Designing a minibinder against bacterial thioredoxin

Target, bacterial thioredoxin: MSDKAVELNDDNFEESIKSGKVVLVDFWAEWCGPCKMLTPIIDELAKDFEGKAIISKVNVDNSPNIAQKYSIRSIPSILFFKDGNVEEQMVGVVPKEEITKTINDLM

Starting binder: NPLKFLHHLSLKAAKFWFRMALENGEDPDFIKEELRELIQNAESEEDREKYMEFYFEFIEMLKAAQ

In silico complex, binder last:
């Protein structure tokens, strides 16, 4: 689990994705082995993009409704939001360089 | 895995089965654990996606019952 990413849940998700910044959302669960491979990457991105983009996570066990709303059918999954809209999706473990490029392209 | 038969069910049928299982006293933690195992050991991406959908529905069903 990433300790540097912003935790999103039912209370703050809608506000965050409509913030005007690019929002990365990492959908994860404790029982998901591959999700742990993304953790250090997400932590680095949270540092790299501090103040520039929102690097966040959703625990699908705590917020299954958010996962259902965005049709998350595999974890880990990364959604990229801009102005409340999904602009890009990545499924599985993805290299940091691809994630970084995508955030920069959307900013 | 005792829940592998779910592979052949529609979402609607699986939701009905989950409801009946809970009404009959099945342990929700057992169902969660078995669904997680089905996801982790799925033989295809299509099967994994189906089990994930069932998992989210079951978790929502449990939360709604609180």

All structures and binding effects described here were computed, and none were measured.

Variant 1. With p.Met52Arg, in helix 4 of the binder, predicted engagement of the target waned. Neither the starting design nor this variant could be placed reliably on thioredoxin, so no contacts explained the cost of exchanging a hydrophobic side chain for a charged one. The starting design remained the incumbent, the best design so far.

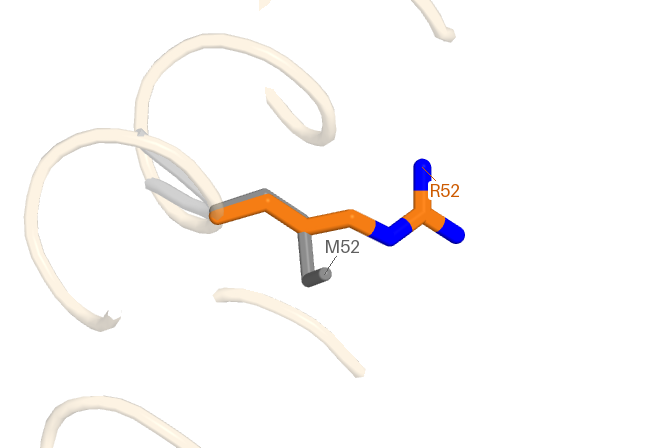
The p.Met52Arg site, with the old binder laid onto the new pose, the old side chain in gray, the new one in orange and no target residue (blue in other close-ups) near enough to draw. Here and below, any dashes link polar atoms that lie close in one sampled model; the description keeps to bonds found in a majority of the models.

Variant 2. In the calculations, p.Met52Trp appeared to compromise binding. Tryptophan kept the position hydrophobic but added a large, rigid double ring. The binder's placement was still uncertain, so the loss could not be traced to any contact, and the mutation was dropped.

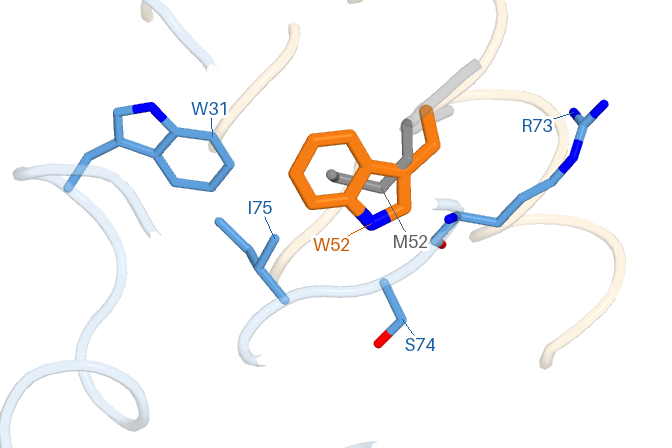
The p.Met52Trp site with target Trp31, Arg73, Ser74 and Ile75.

Variant 3. Relative to the incumbent, p.Ile59Val made the predicted interaction weaker. The mutation shortened a branched side chain in helix 4 by one carbon. With no dependable model of either complex, the cause stayed unknown, and the binder kept Ile59.

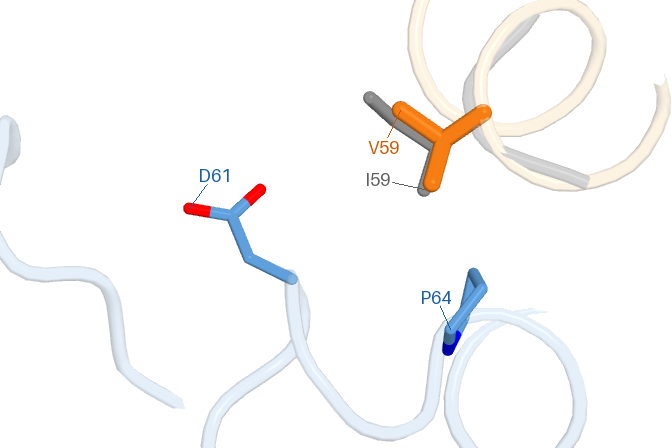
The p.Ile59Val site with target Asp61 and Pro64.

Variant 4. The mutation p.Phe56Leu, also in helix 4, gave a design predicted to bind far better than the incumbent. A well-defined complex emerged where there had been none, with binder Leu56 resting against target Val60, Pro64, Ala67 and Gln68. This largely nonpolar patch, where a loop meets a helix, probably accommodated a compact aliphatic side chain more easily than a phenyl ring. The variant became the incumbent.

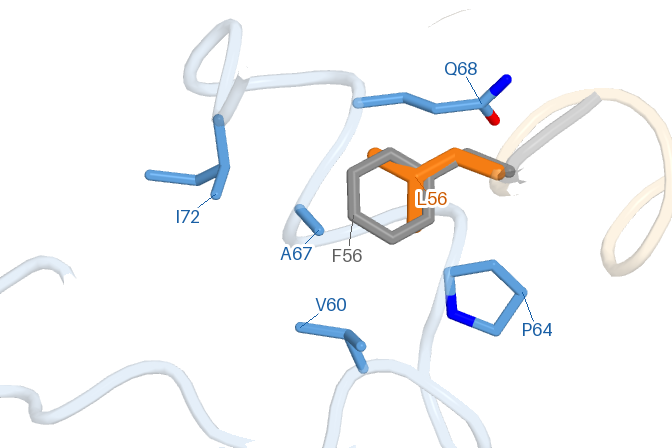
The p.Phe56Leu site with target Val60, Pro64, Ala67, Gln68 and Ile72.

Variant 5. Under p.Glu53Met, modelled engagement of the target persisted essentially unchanged. Binder Glu53, in helix 4, had made no consistent contact, whereas methionine lay against target Arg73. Arginine offers a nonpolar stretch to lean on, but touching it evidently brought little net benefit. The mutation was not retained.

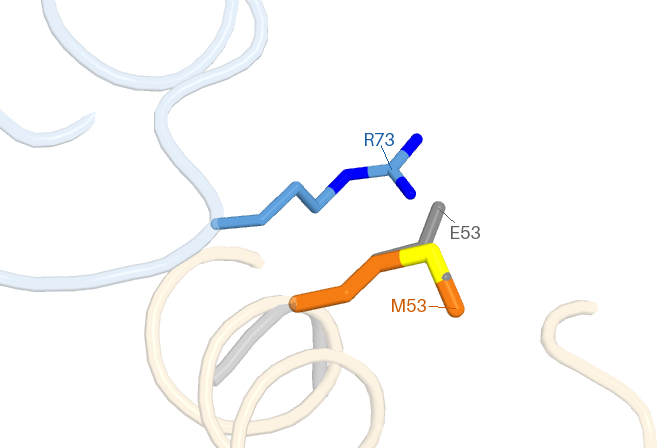
The p.Glu53Met site with target Arg73.

Variant 6. Together, p.Tyr55Phe and p.Glu60His appeared to compromise predicted binding severely. In the incumbent's helix 4, Tyr55 had both nestled against and hydrogen-bonded to target Trp31 and Asp61, while Glu60 had touched target Pro64. The variant no longer had a well-defined position on the target. Removing the tyrosine hydroxyl was a plausible cause, but the histidine could also have contributed. Both mutations were discarded.

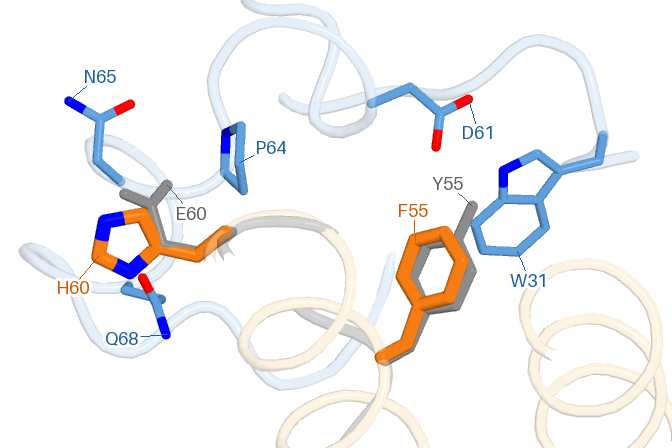
The p.Tyr55Phe and p.Glu60His sites with target Trp31, Asp61, Pro64, Asn65 and Gln68.

Variant 7. Compared with the incumbent, p.Gln40Leu with p.Tyr55Met made the modelled interaction much weaker. Binder Gln40, in helix 3, had formed a hydrogen bond to the backbone of target Trp31, beside the bonds made by binder Tyr55. Neither replacement carried a polar group suited to these roles, and the complex could no longer be modelled with confidence. The loss could not be divided between the mutations, and neither was kept.

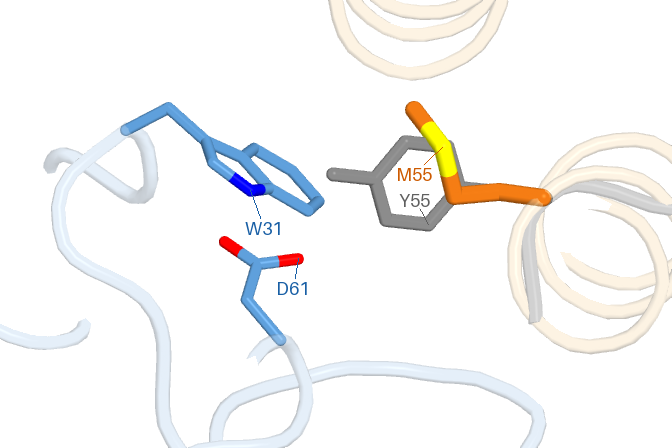
The p.Tyr55Met site with target Trp31 and Asp61, the variant laid onto the earlier design's pose.

Variant 8. A binder carrying p.Glu53Asp and p.Tyr55Phe was predicted to be far poorer than the incumbent. Binder Asp53 gained a salt bridge to target Arg73, as did binder Glu49, and binder Met52 reached target Val60. However, Phe55 kept only nonpolar contact with target Trp31, without the tyrosine's hydrogen bonds, and both it and binder Ile59 lost touch with target Asp61. The new ion pairs apparently could not compensate, although neither mutation was tested alone. The incumbent stood.

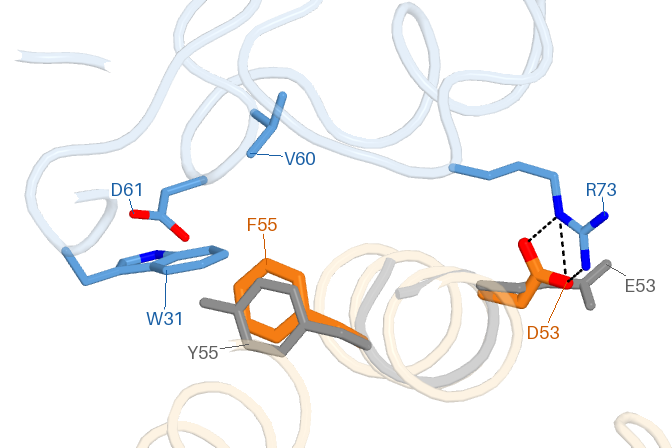
The p.Tyr55Phe and p.Glu53Asp sites with target Trp31, Val60, Asp61 and Arg73.

Variant 9. With p.Tyr55Trp alone, predicted engagement waned sharply. The hydrogen bonds and close fit of binder Tyr55 with target Trp31 and Asp61 gave way to an uncertain placement of the whole binder. Tryptophan is aromatic and can donate a hydrogen bond, but it is bulkier and holds its donor elsewhere. The site therefore seemed to require tyrosine's particular shape and hydroxyl position, and Tyr55 stayed.

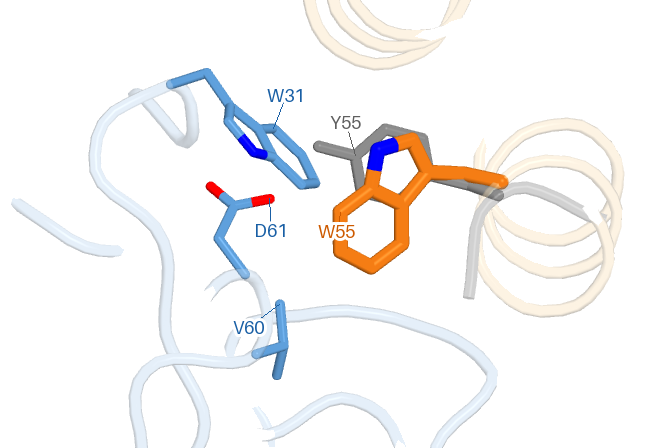
The p.Tyr55Trp site with target Trp31, Val60 and Asp61.

Variant 10. According to the modelling, p.Glu57Asn appeared to impair binding. Both glutamate and asparagine at this helix 4 position hydrogen-bonded to target Gln68, so the contacts did not explain the decline. Asparagine is shorter, uncharged and less favorable in a helix, any of which might have mattered. The binder kept Glu57.

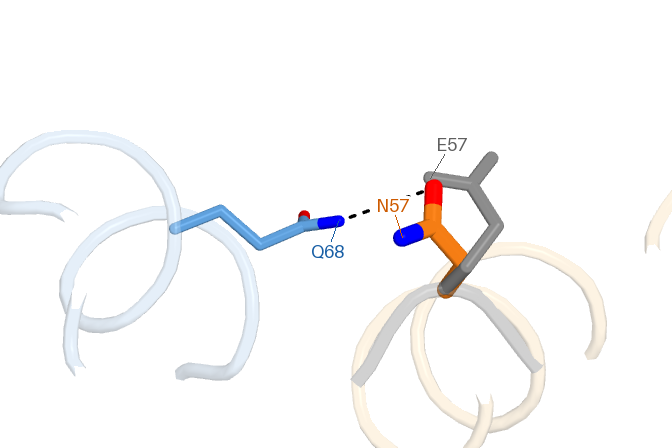
The p.Glu57Asn site with target Gln68.

Variant 11. Against the incumbent, p.Arg36Asn made the computed interaction much weaker. Binder Arg36, in helix 3, had lain along target Trp31 while forming a salt bridge with target Asp61. Asparagine still touched the tryptophan but could not supply the ion pair, and binder Gln40 also lost its hydrogen bond to the Trp31 backbone. The arginine's length and charge probably helped hold this part of the interface together, so it was retained.

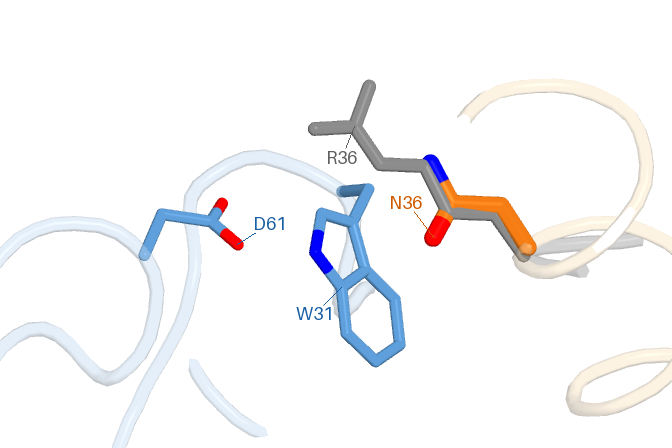
The p.Arg36Asn site with target Trp31 and Asp61.

Variant 12. The mutation p.Glu60Ile gave a binder predicted to outperform the incumbent. Binder Glu60 had touched only target Pro64, whereas isoleucine also lay against Asn65 and Gln68 in the same target helix. Some contacts lapsed: binder Leu56 with target Gln68, binder Ile59 with target Asp61, and the hydrogen bond from binder Lys63 to the backbone of target Asn62. Broader coverage by a branched nonpolar side chain apparently outweighed these losses. This variant, carrying Leu56 and Ile60, became the incumbent.

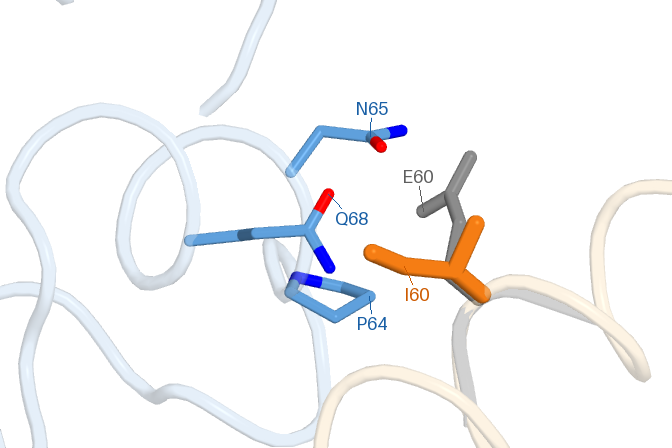
The p.Glu60Ile site with target Pro64, Asn65 and Gln68.

Variant 13. With p.Leu56Met, modelled engagement fell steeply. Methionine preserved the leucine's contacts with target Val60 and Pro64 but missed Ala67. Elsewhere, binder Gln40 no longer rested against target Trp31, nor binder Glu53 against target Arg73, a contact present in the current incumbent. Since both methionine and the original phenylalanine fared much worse than leucine, shape seemed to matter here beyond hydrophobicity. Leu56 was kept.

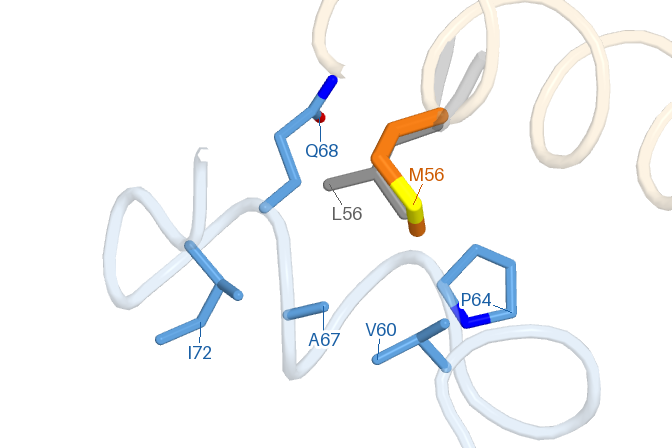
The p.Leu56Met site with target Val60, Pro64, Ala67, Gln68 and Ile72.

Variant 14. In combination, p.Phe16Ala and p.Met52Phe appeared to boost predicted binding. Binder position 16, in helix 2, made no lasting target contact before or after. Binder Met52 had touched target Arg73 and Ile75, and Phe52 added Trp31, Val60, Ile72 and Ser74, spanning neighboring target loops. A salt bridge to target Arg73 formed from binder Glu49, while binder Glu53 lost its salt bridge and other contact there. The phenyl ring's fit in this mostly hydrophobic hollow was the likelier source of the gain, though neither mutation was isolated. Tryptophan had fared poorly here in the starting design, possibly through excess bulk. Both mutations entered the new incumbent.

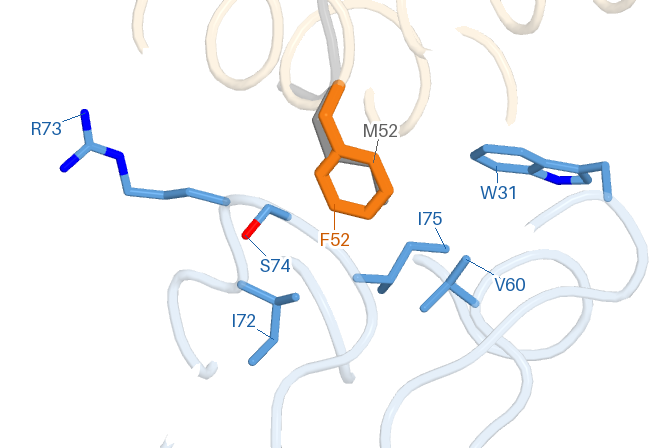
The p.Met52Phe site with target Trp31, Val60, Ile72, Arg73, Ser74 and Ile75.

Variant 15. Relative to that incumbent, p.Arg36Tyr with p.Glu49Met made the predicted interaction much weaker. Binder Tyr36 still touched target Trp31, and Met49, in helix 4, still touched target Arg73, but the salt bridges to target Asp61 and Arg73 were gone. As in variant 11, the hydrogen bond from binder Gln40 to the Trp31 backbone disappeared too. Nonpolar contact seemed a poor substitute for paired charges, although each mutation's share was unknown. Neither was adopted.

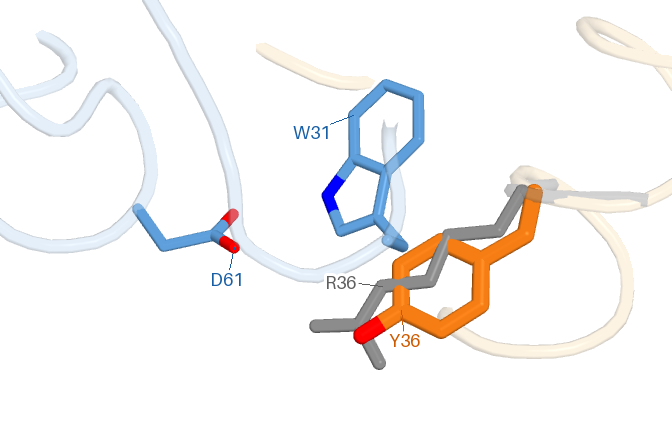
The p.Arg36Tyr site with target Trp31 and Asp61.

Variant 16. Introducing p.Gln40Phe and p.Leu56Phe gave a binder expected to be far poorer than the incumbent. Binder Phe40 leaned on target Trp31 but could not hydrogen-bond to its backbone. Binder Phe56 kept target Ala67, left Pro64 and reached Val60 and Ile72. Meanwhile, binder Phe52 lost target Ile72, binder Ile39 lost target Trp31, and the salt bridge from binder Glu49 to target Arg73 broke. The ring at 56 may have crowded Phe52, but the missing hydrogen bond could also have been responsible. Both mutations were set aside.

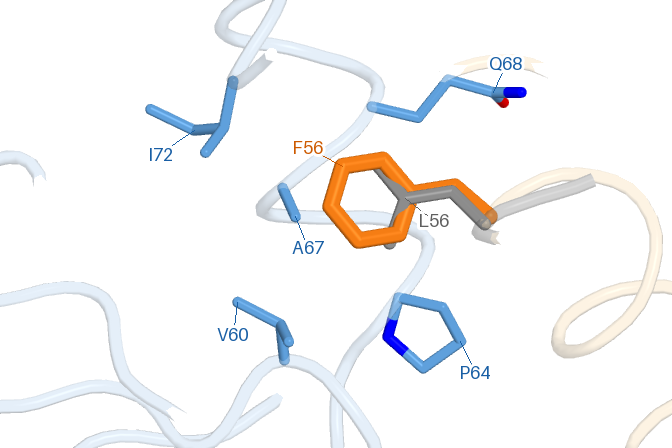
The p.Leu56Phe site with target Val60, Pro64, Ala67, Gln68 and Ile72.

Variant 17. With p.Tyr55His and p.Glu57Leu, predicted engagement waned. Binder His55 still lay against target Trp31 and hydrogen-bonded to target Asp61, but lacked the tyrosine's hydrogen bond to Trp31 and its snug fit against Asp61. Binder Leu57 gave up the hydrogen bond to target Gln68. Binder Leu56 picked up contact with target Val60, while binder Arg36 lost its salt bridge to Asp61. Histidine may have filled part of the tyrosine's polar role, but its effect could not be separated from the leucine's. The incumbent was unchanged.

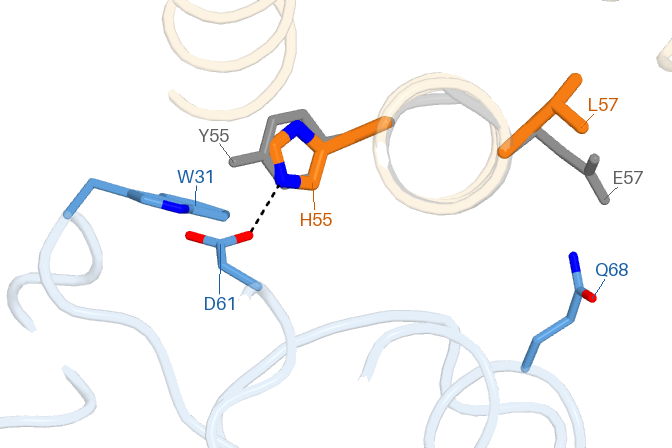
The p.Tyr55His and p.Glu57Leu sites with target Trp31, Asp61 and Gln68.

The best design overall was variant 14, which carried p.Phe16Ala, p.Met52Phe, p.Phe56Leu and p.Glu60Ile. It was predicted to bind far better than the starting design, through a confidently modelled interface.

Final binder: NPLKFLHHLSLKAAKAWFRMALENGEDPDFIKEELRELIQNAESEEDREKYFEFYLEFIIMLKAAQ

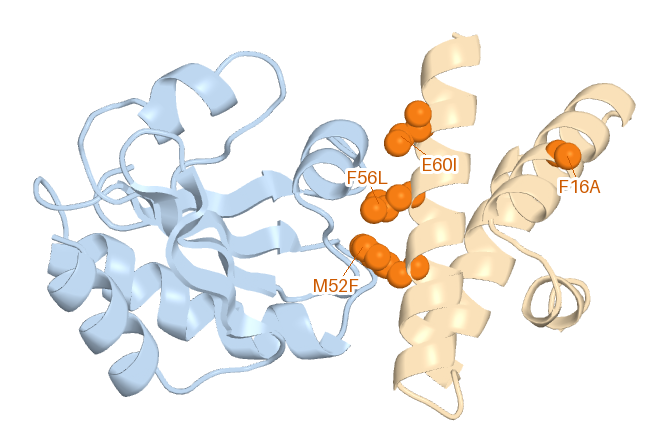
The final complex, with the target in pale blue, the binder in pale orange and the side chains that differ from the start as orange spheres.

Against thioredoxin, the predictions favored a hydrophobic face on binder helix 4, with each side chain shaped to its site. Phe52 occupied the hollow formed by target Trp31, Val60 and Ile72 through Ile75. Compact Leu56 sat against target Pro64 and Ala67, and branched Ile60 covered target Pro64, Asn65 and Gln68. Binder Ile59 and Lys63 also flanked that proline.

The predictions also favored precise polar partners around target Trp31 and Asp61. Binder Tyr55 hydrogen-bonded to both, Arg36 lay along the tryptophan and paired with the aspartate, and Gln40 bonded to the tryptophan's backbone, with Ile39 adding nonpolar contact. Binder Glu57 met target Gln68, and binder Glu49 paired with target Arg73. The case for Gln40 and Glu49 was less direct, since they were changed only alongside other residues.

The changes to avoid, by these predictions, were any of the tested replacements for binder Tyr55 or Arg36, phenylalanine or methionine at 56, and asparagine at 57. Arginine or tryptophan at 52 and valine at 59 were also disfavored, though only in the poorly placed starting design. Extra contacts with target Arg73 from binder position 53 brought no evident gain, and the predictions favored improving the hydrophobic fit while leaving the polar network at target Trp31 and Asp61 intact.